Engineer: The target is DotD from Paracidovorax wautersii, possibly just one domain of it: MSDEQAVPATARIDIDYVGPVENATRLLSRRLGWDFNVAGKKRSEVIVSLRHEQQDSVTILRDIGTQCGQRCDVHVEVVEGGKSSVALSYRD

The starting nanobody is: EVQLVESGGGLVQAGGSLRLSCAASGSISSYKGMGWYRQAPGKQRVVVASISSSGNIYYSNSVKGRFTISRDNAKNTVYLQMNSLKPEDTAVYYCWLLTKSSSSYWGQGTQVTVSS

This is the structural model for those sequences.
Amino acid sequence: MSDEQAVPATARIDIDYVGPVENATRLLSRRLGWDFNVAGKKRSEVIVSLRHEQQDSVTILRDIGTQCGQRCDVHVEVVEGGKSSVALSYRD
Amino acid sequence: EVQLVESGGGLVQAGGSLRLSCAASGSISSYKGMGWYRQAPGKQRVVVASISSSGNIYYSNSVKGRFTISRDNAKNTVYLQMNSLKPEDTAVYYCWLLTKSSSSYWGQGTQVTVSS
Repeated sequence: MSDEQAVPATARIDIDYVGPVENATRLLSRRLGWDFNVAGKKRSEVIVSLRHEQQDSVTILRDIGTQCGQRCDVHVEVVEGGKSSVALSYRD
Repeated sequence: EVQLVESGGGLVQAGGSLRLSCAASGSISSYKGMGWYRQAPGKQRVVVASISSSGNIYYSNSVKGRFTISRDNAKNTVYLQMNSLKPEDTAVYYCWLLTKSSSSYWGQGTQVTVSS
């Protein structure tokens, strides 16, 4: 597995993952070559289940945010020609 | 509706091995994944390993290469083979199951104590 080359946000990827939200979000950010930040106080592990075929990374990140519910938020900032980023923010 | 029963915990010297088992019973028509988390005294719970219903696996960095998760679909049982145990692995280990509707279940836990 090589992550030396970032993929564009519009690239379609396959993912099948059940596990911590932070790991999932970090892995996607790493594949995109985007900055990744975590904020807020984690109260407990948040488990997400991702099963996507030929799906763009931003849609997958939005799915993560939906699965967070009231426990966390995923904020995506796409900057064309600059450094895009993802922030995972725990609530409460 | 779903019950999870862990077994296999105990006291072991550093460098030793243990194998945890978790049998799931009840109304399990489908699920998204199963796994293990652990909690040491005074620390937050952390997921150590998980396996999706299609068999994809996650390990935390602290256990990768030392622990192996596996599943017996016929028995609705998940296992955690723990090799090269360190005192830092001392914790209560809990099995968990995530249903298709995103409901979480977990067992009562099994104590693992690794002595130096």

How does it sit?

Analyst: The structures and outcomes here are all computed, and none is confirmed by experiment. Numbering runs sequentially along each chain, with no antibody scheme.

The binder's CDR2 lies along the target strand from D16 to P20. Binder S52, S54 and N56 hydrogen-bond to target D16, S50 to the backbone of target V18, and S53 to target R51. Binder Y58 rests against target Y17, P20 and N23.

In CDR1, K32 touches target S49, and in CDR3, W96 covers target V18 and I47. From the framework, Q44 and V47 hydrogen-bond to target loop residues K42 and E45, with V47 also packing on target P20, E45 and I47.

Engineer: Would K32I disrupt binding?

Analyst: Yes, predicted binding is badly disrupted. Lysine lies against target S49, whereas the isoleucine variant has no reliable pose. A branched, nonpolar side chain may suit this polar spot poorly.

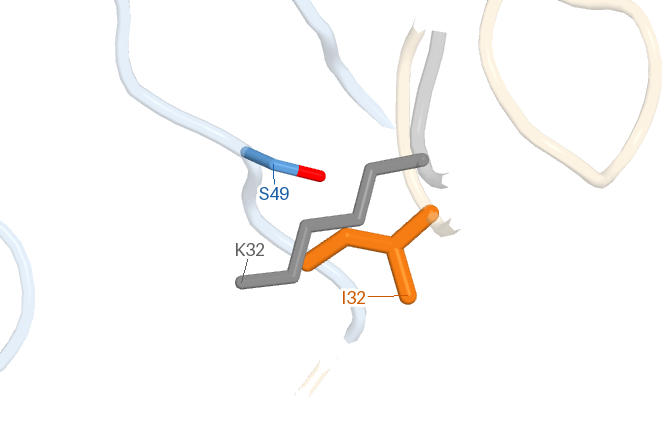
K32I beside target S49, with the old side chain gray, the new one orange and target residues blue. Only one of the repeated predictions is pictured each time, with dashes for its possible hydrogen bonds; the text counts only contacts that most of the models share.

Engineer: Before I order S54D, does it hurt binding?

Analyst: Yes, predicted binding suffers greatly. The serine hydrogen-bonds to target D16, and with aspartate the complex is no longer placed confidently. Repulsion between neighbouring carboxylates is a likely reason.

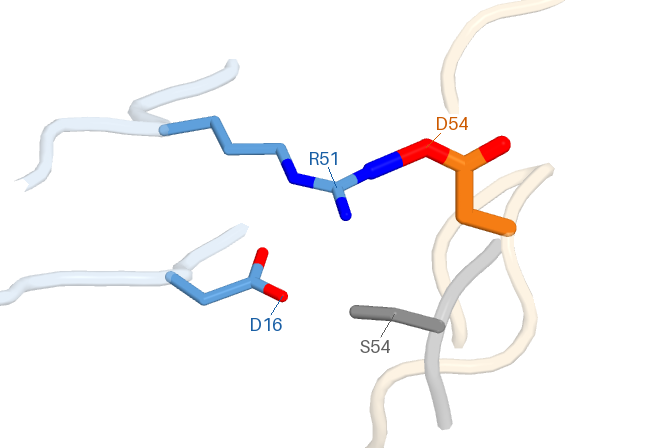
S54D with target D16 and R51.

Engineer: Does N56R favour or disfavour binding?

Analyst: It disfavours binding in the prediction. Asparagine packs and hydrogen-bonds against target D16, but arginine leaves the pose uncertain. Its charge complements aspartate, so its length may be the difficulty.

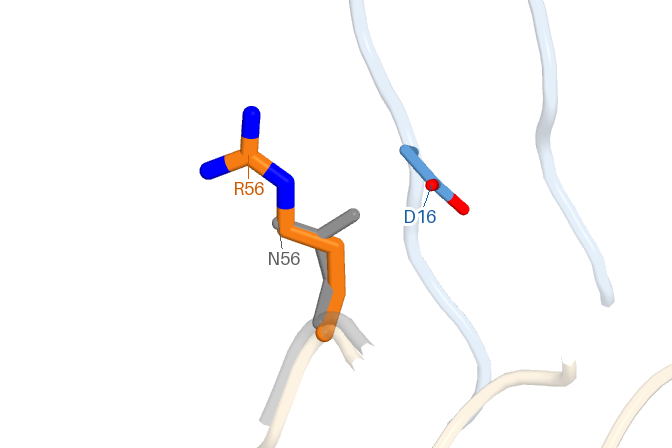
N56R with target D16.

Engineer: Would S50N disrupt binding?

Analyst: Yes, severely, as modelled. Serine bonds to the backbone of target V18, and no dependable pose emerges with asparagine. Such a close approach may leave little spare room.

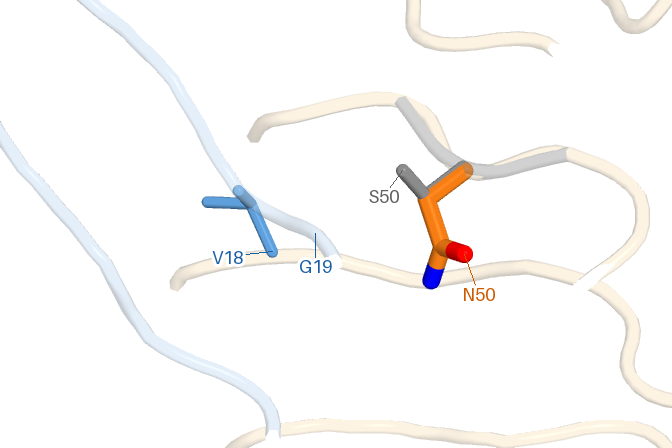
S50N overlaid on the earlier pose, with target V18 and G19.

Engineer: Does ordering S50D with Y58L risk hurting binding?

Analyst: Yes, expected binding falls sharply. The pair replaces the serine bonded to target V18 and the ring against target Y17, P20 and N23. The pose becomes uncertain, and neither replacement can be blamed alone.

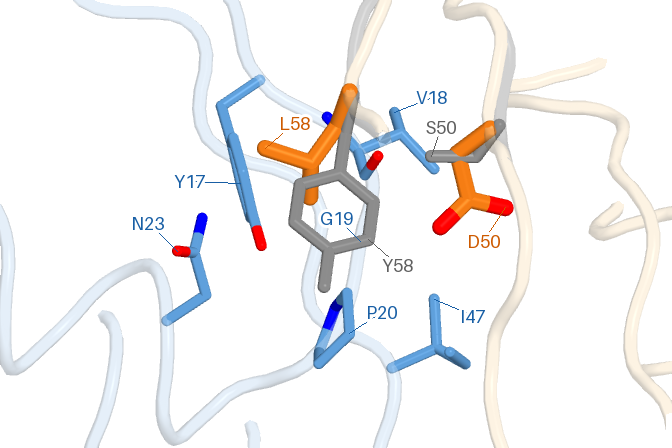
S50D and Y58L overlaid on the earlier pose, with target Y17, V18, P20 and N23.

Engineer: Comment on whether S104L favours binding.

Analyst: It strongly favours predicted binding, and this design becomes the incumbent, the best so far. The CDR3 serine has no steady target contact, while leucine packs on target I47. It probably extends the hydrophobic cover that binder V47 and W96 provide there.

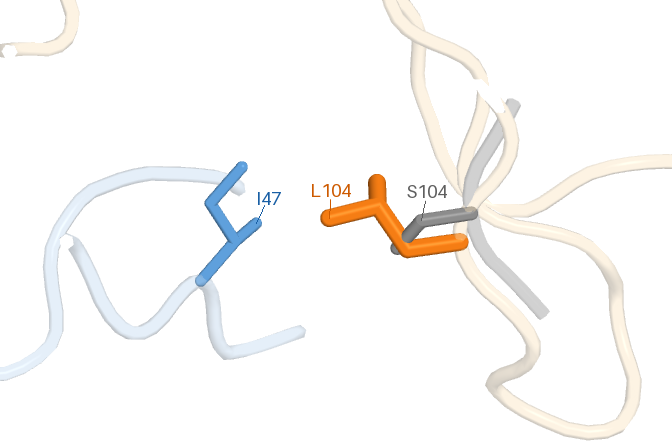
S104L with target I47.

Engineer: Would S50E with W96M disrupt the incumbent's binding?

Analyst: Yes, the predicted loss is large. The serine bonded to target V18 and the tryptophan over target V18 and I47 both go, and no trustworthy pose remains. A buried charge or reduced packing could be responsible.

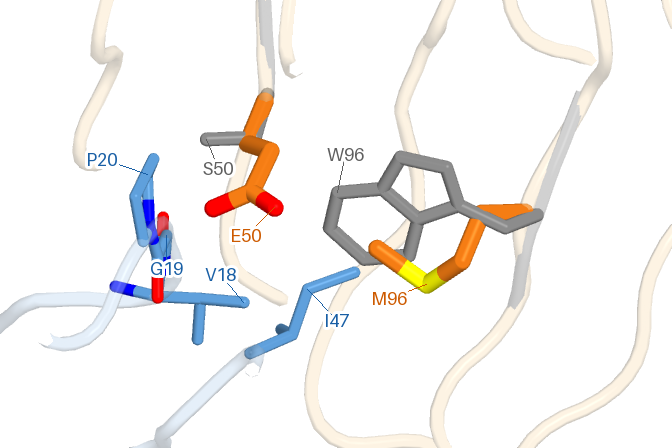
S50E and W96M overlaid on the earlier pose, with target V18, G19, P20 and I47.

Engineer: If I order K32F with N56F, does binding suffer?

Analyst: Yes, heavily, in the prediction. Binder F32 still touches target S49. Binder F56 packs on target D16 and now Y17, but cannot make asparagine's hydrogen bond to D16. That loss may matter, though this step doesn't separate the replacements.

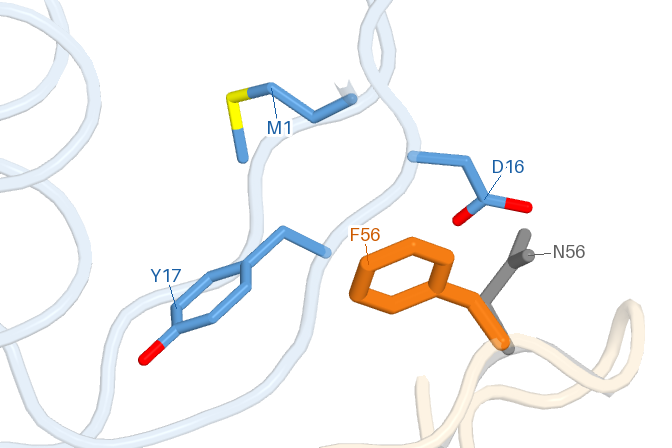
N56F with target M1, D16 and Y17.

Engineer: Is S50N favourable now that L104 is present?

Analyst: No, it disfavours modelled binding. Asparagine keeps the backbone bond to target V18 and adds packing there. Binder Y37 gains contact with target E45, but binder Q44 loses its bond to target K42, and binder V47 stops packing on target E45 and I47. The larger residue seems to shift the framework.

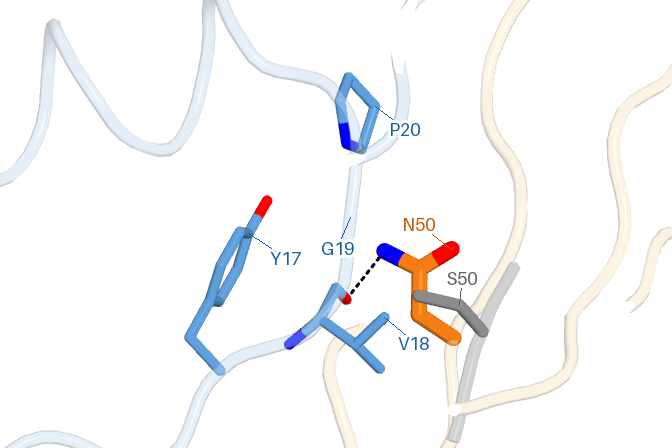
S50N with target Y17, V18, G19 and P20.

Engineer: Would W96V disrupt binding?

Analyst: Yes, predicted binding drops steeply. Tryptophan spans target V18 and I47, and with valine the binder finds no convincing placement. Valine is hydrophobic too, but probably too small to cover both.

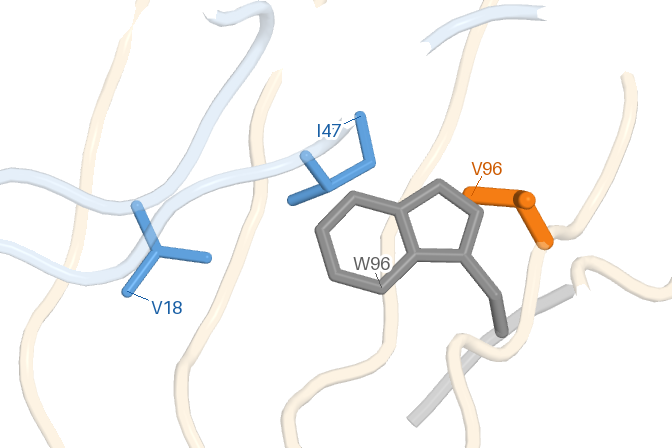
W96V with target V18 and I47.

Engineer: Before G33D goes on the order sheet, does it hurt?

Analyst: Yes, expected binding suffers. This CDR1 glycine only grazes target V18, while aspartate packs on it and hydrogen-bonds to target S49. Binder S50 also gains packing on V18, but binder K32 leaves S49. Burying a charge beside valine may cost more than these contacts return.

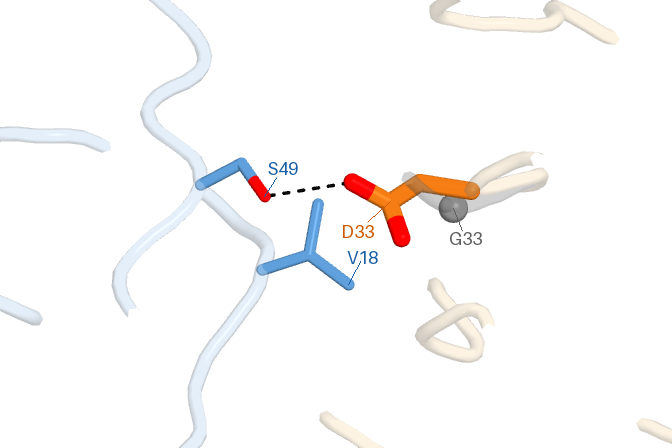
G33D with target V18 and S49.

Engineer: Does N56H favour or disfavour binding?

Analyst: It does neither in the prediction, so the incumbent stays. Histidine still packs on target D16 and hydrogen-bonds to its backbone instead of its side chain, apparently an even trade.

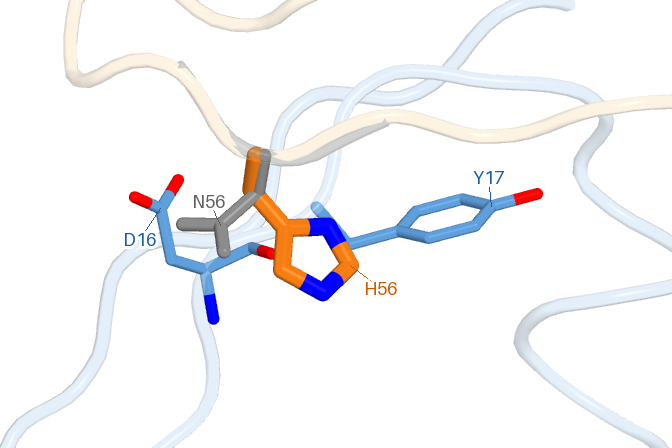
N56H with target D16 and Y17.

Engineer: Would K32L with Y58W disrupt binding?

Analyst: Yes, modelled binding is much weaker. Binder L32 still meets target S49. Binder W58 keeps target Y17 and N23 but loses P20, and binder V47 comes off target I47. The bigger ring may fit poorly, although leucine could share the blame.

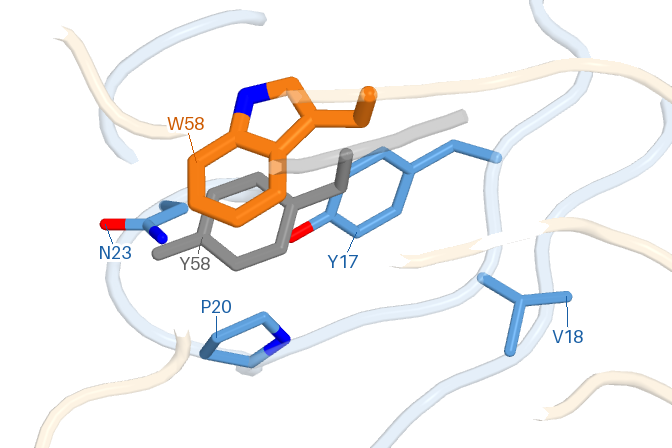
Y58W with target Y17, V18, P20 and N23.

Engineer: Would ordering S102R cost me any binding?

Analyst: No, it is predicted to help, and it joins L104 in the incumbent. The CDR3 serine makes no lasting target contact. Arginine hydrogen-bonds to target S49 and Q67 and packs on Q67, plausibly because its long side chain carries donors within reach.

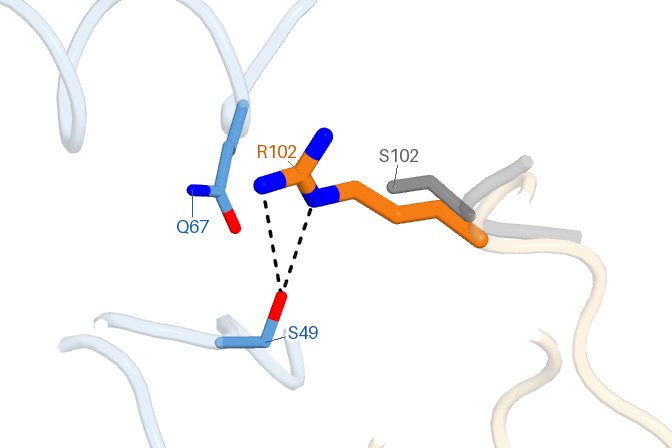
S102R with target S49 and Q67.

Engineer: Comment on whether R102T favours binding.

Analyst: It disfavours predicted binding. Arginine's contacts with target S49 and Q67 vanish, and threonine makes no steady ones. Like serine, it appears too short.

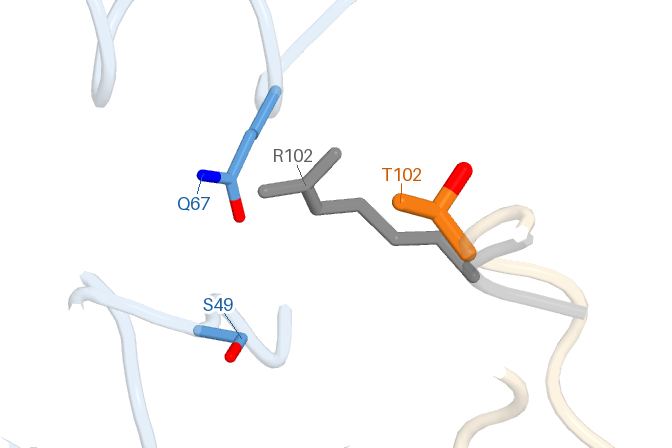
R102T with target S49 and Q67.

Engineer: Would Y58M disrupt binding?

Analyst: Yes, the computed loss is large. Methionine keeps target Y17 and P20 but misses N23. Binder N56 switches its bond from the side chain of target D16 to the backbone, and binder R102 loses a bond to target S49. Tyrosine's rigid ring may help seat the wider interface.

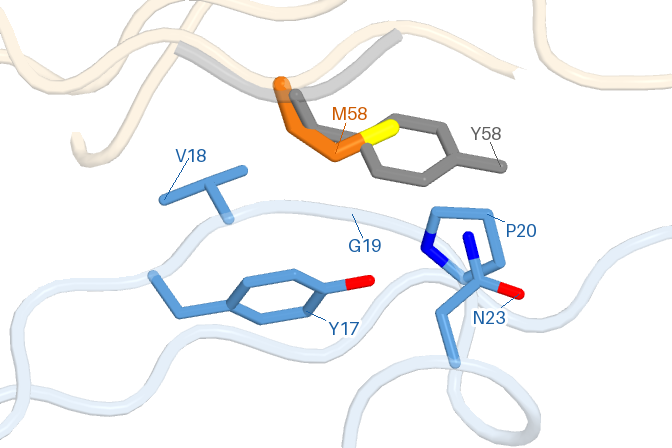
Y58M with target Y17, V18, G19, P20 and N23.

Engineer: Before I order G33S, does it hurt binding?

Analyst: Yes, predicted binding suffers badly. Glycine just brushes target V18, and serine leaves no credible pose. This position may need glycine's small size or backbone freedom, though the contacts don't explain why serine takes a larger toll than aspartate.

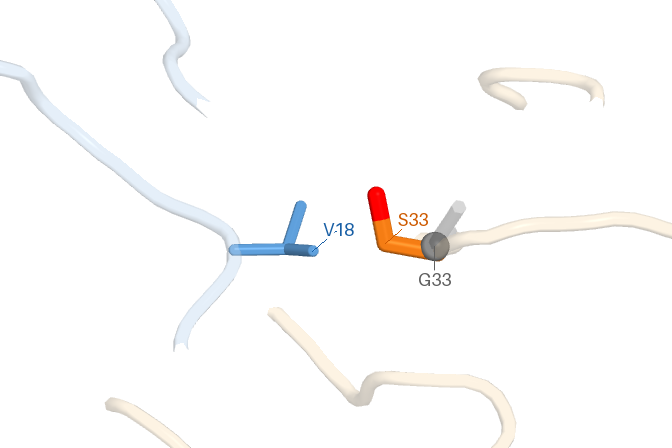
G33S overlaid on the earlier pose, with target V18.

Engineer: Does S54I with N56S favour or disfavour binding?

Analyst: The pair favours predicted binding, and both are carried forward. Binder I54 trades serine's hydrogen bond to target D16 for packing on D16 and R51. Binder S56 keeps asparagine's packing and bond to D16 and adds a bond to its backbone. Binder S53 also regains the bond to target R51 seen at the start. Position 56 may satisfy the aspartate while 54 adds cover, but neither replacement is isolated.

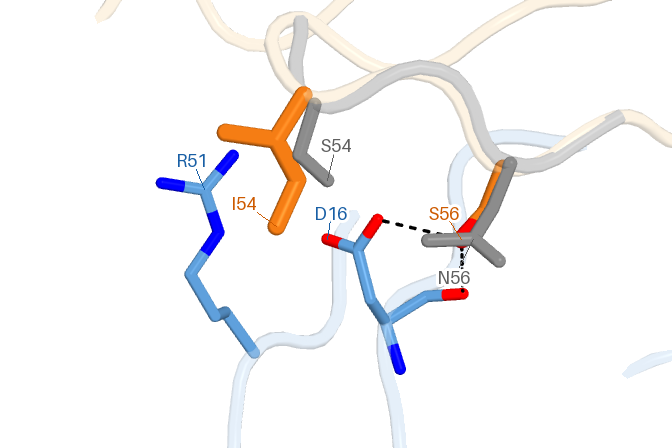
S54I and N56S with target D16 and R51.

Engineer: Which design is best overall?

Analyst: The one carrying S54I, N56S, S102R and S104L. It has a confidently modelled interface and is predicted to bind far better than the start: EVQLVESGGGLVQAGGSLRLSCAASGSISSYKGMGWYRQAPGKQRVVVASISSIGSIYYSNSVKGRFTISRDNAKNTVYLQMNSLKPEDTAVYYCWLLTKSRSLYWGQGTQVTVSS

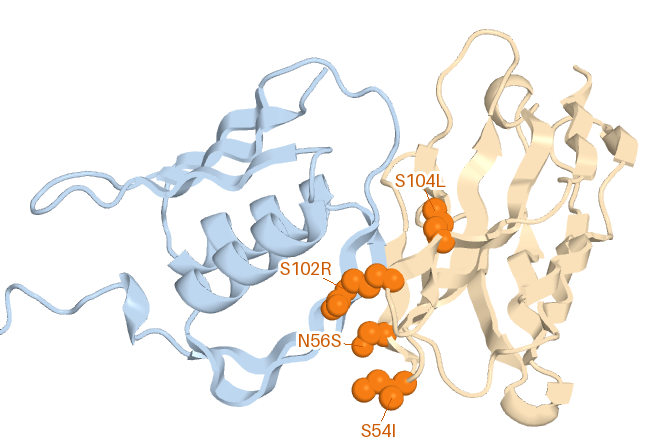
The whole final complex, target pale blue and binder pale orange, with side chains that differ from the start as orange spheres.

Engineer: So what does this target want from a binder?

Analyst: The predictions favour hydrophobic cover over target V18 and I47, from a large ring at binder 96, leucine at 104 and framework V47. They favour tyrosine at binder 58 against target Y17, P20 and N23, and a long hydrogen-bond donor, arginine, at binder 102 for target S49 and Q67.

Around target D16 they favour compact polar residues at binder 52 and 56, with isoleucine at 54 when 56 is serine. Binder S53 serves target R51, and Q44 holds the backbone of target K42.

They argue for keeping binder G33 and S50 small and retaining K32, though only one replacement there is tested alone. They disfavour an acid at binder 54, arginine at 56, a short residue at 102, and giving up the aromatics at 58 and 96.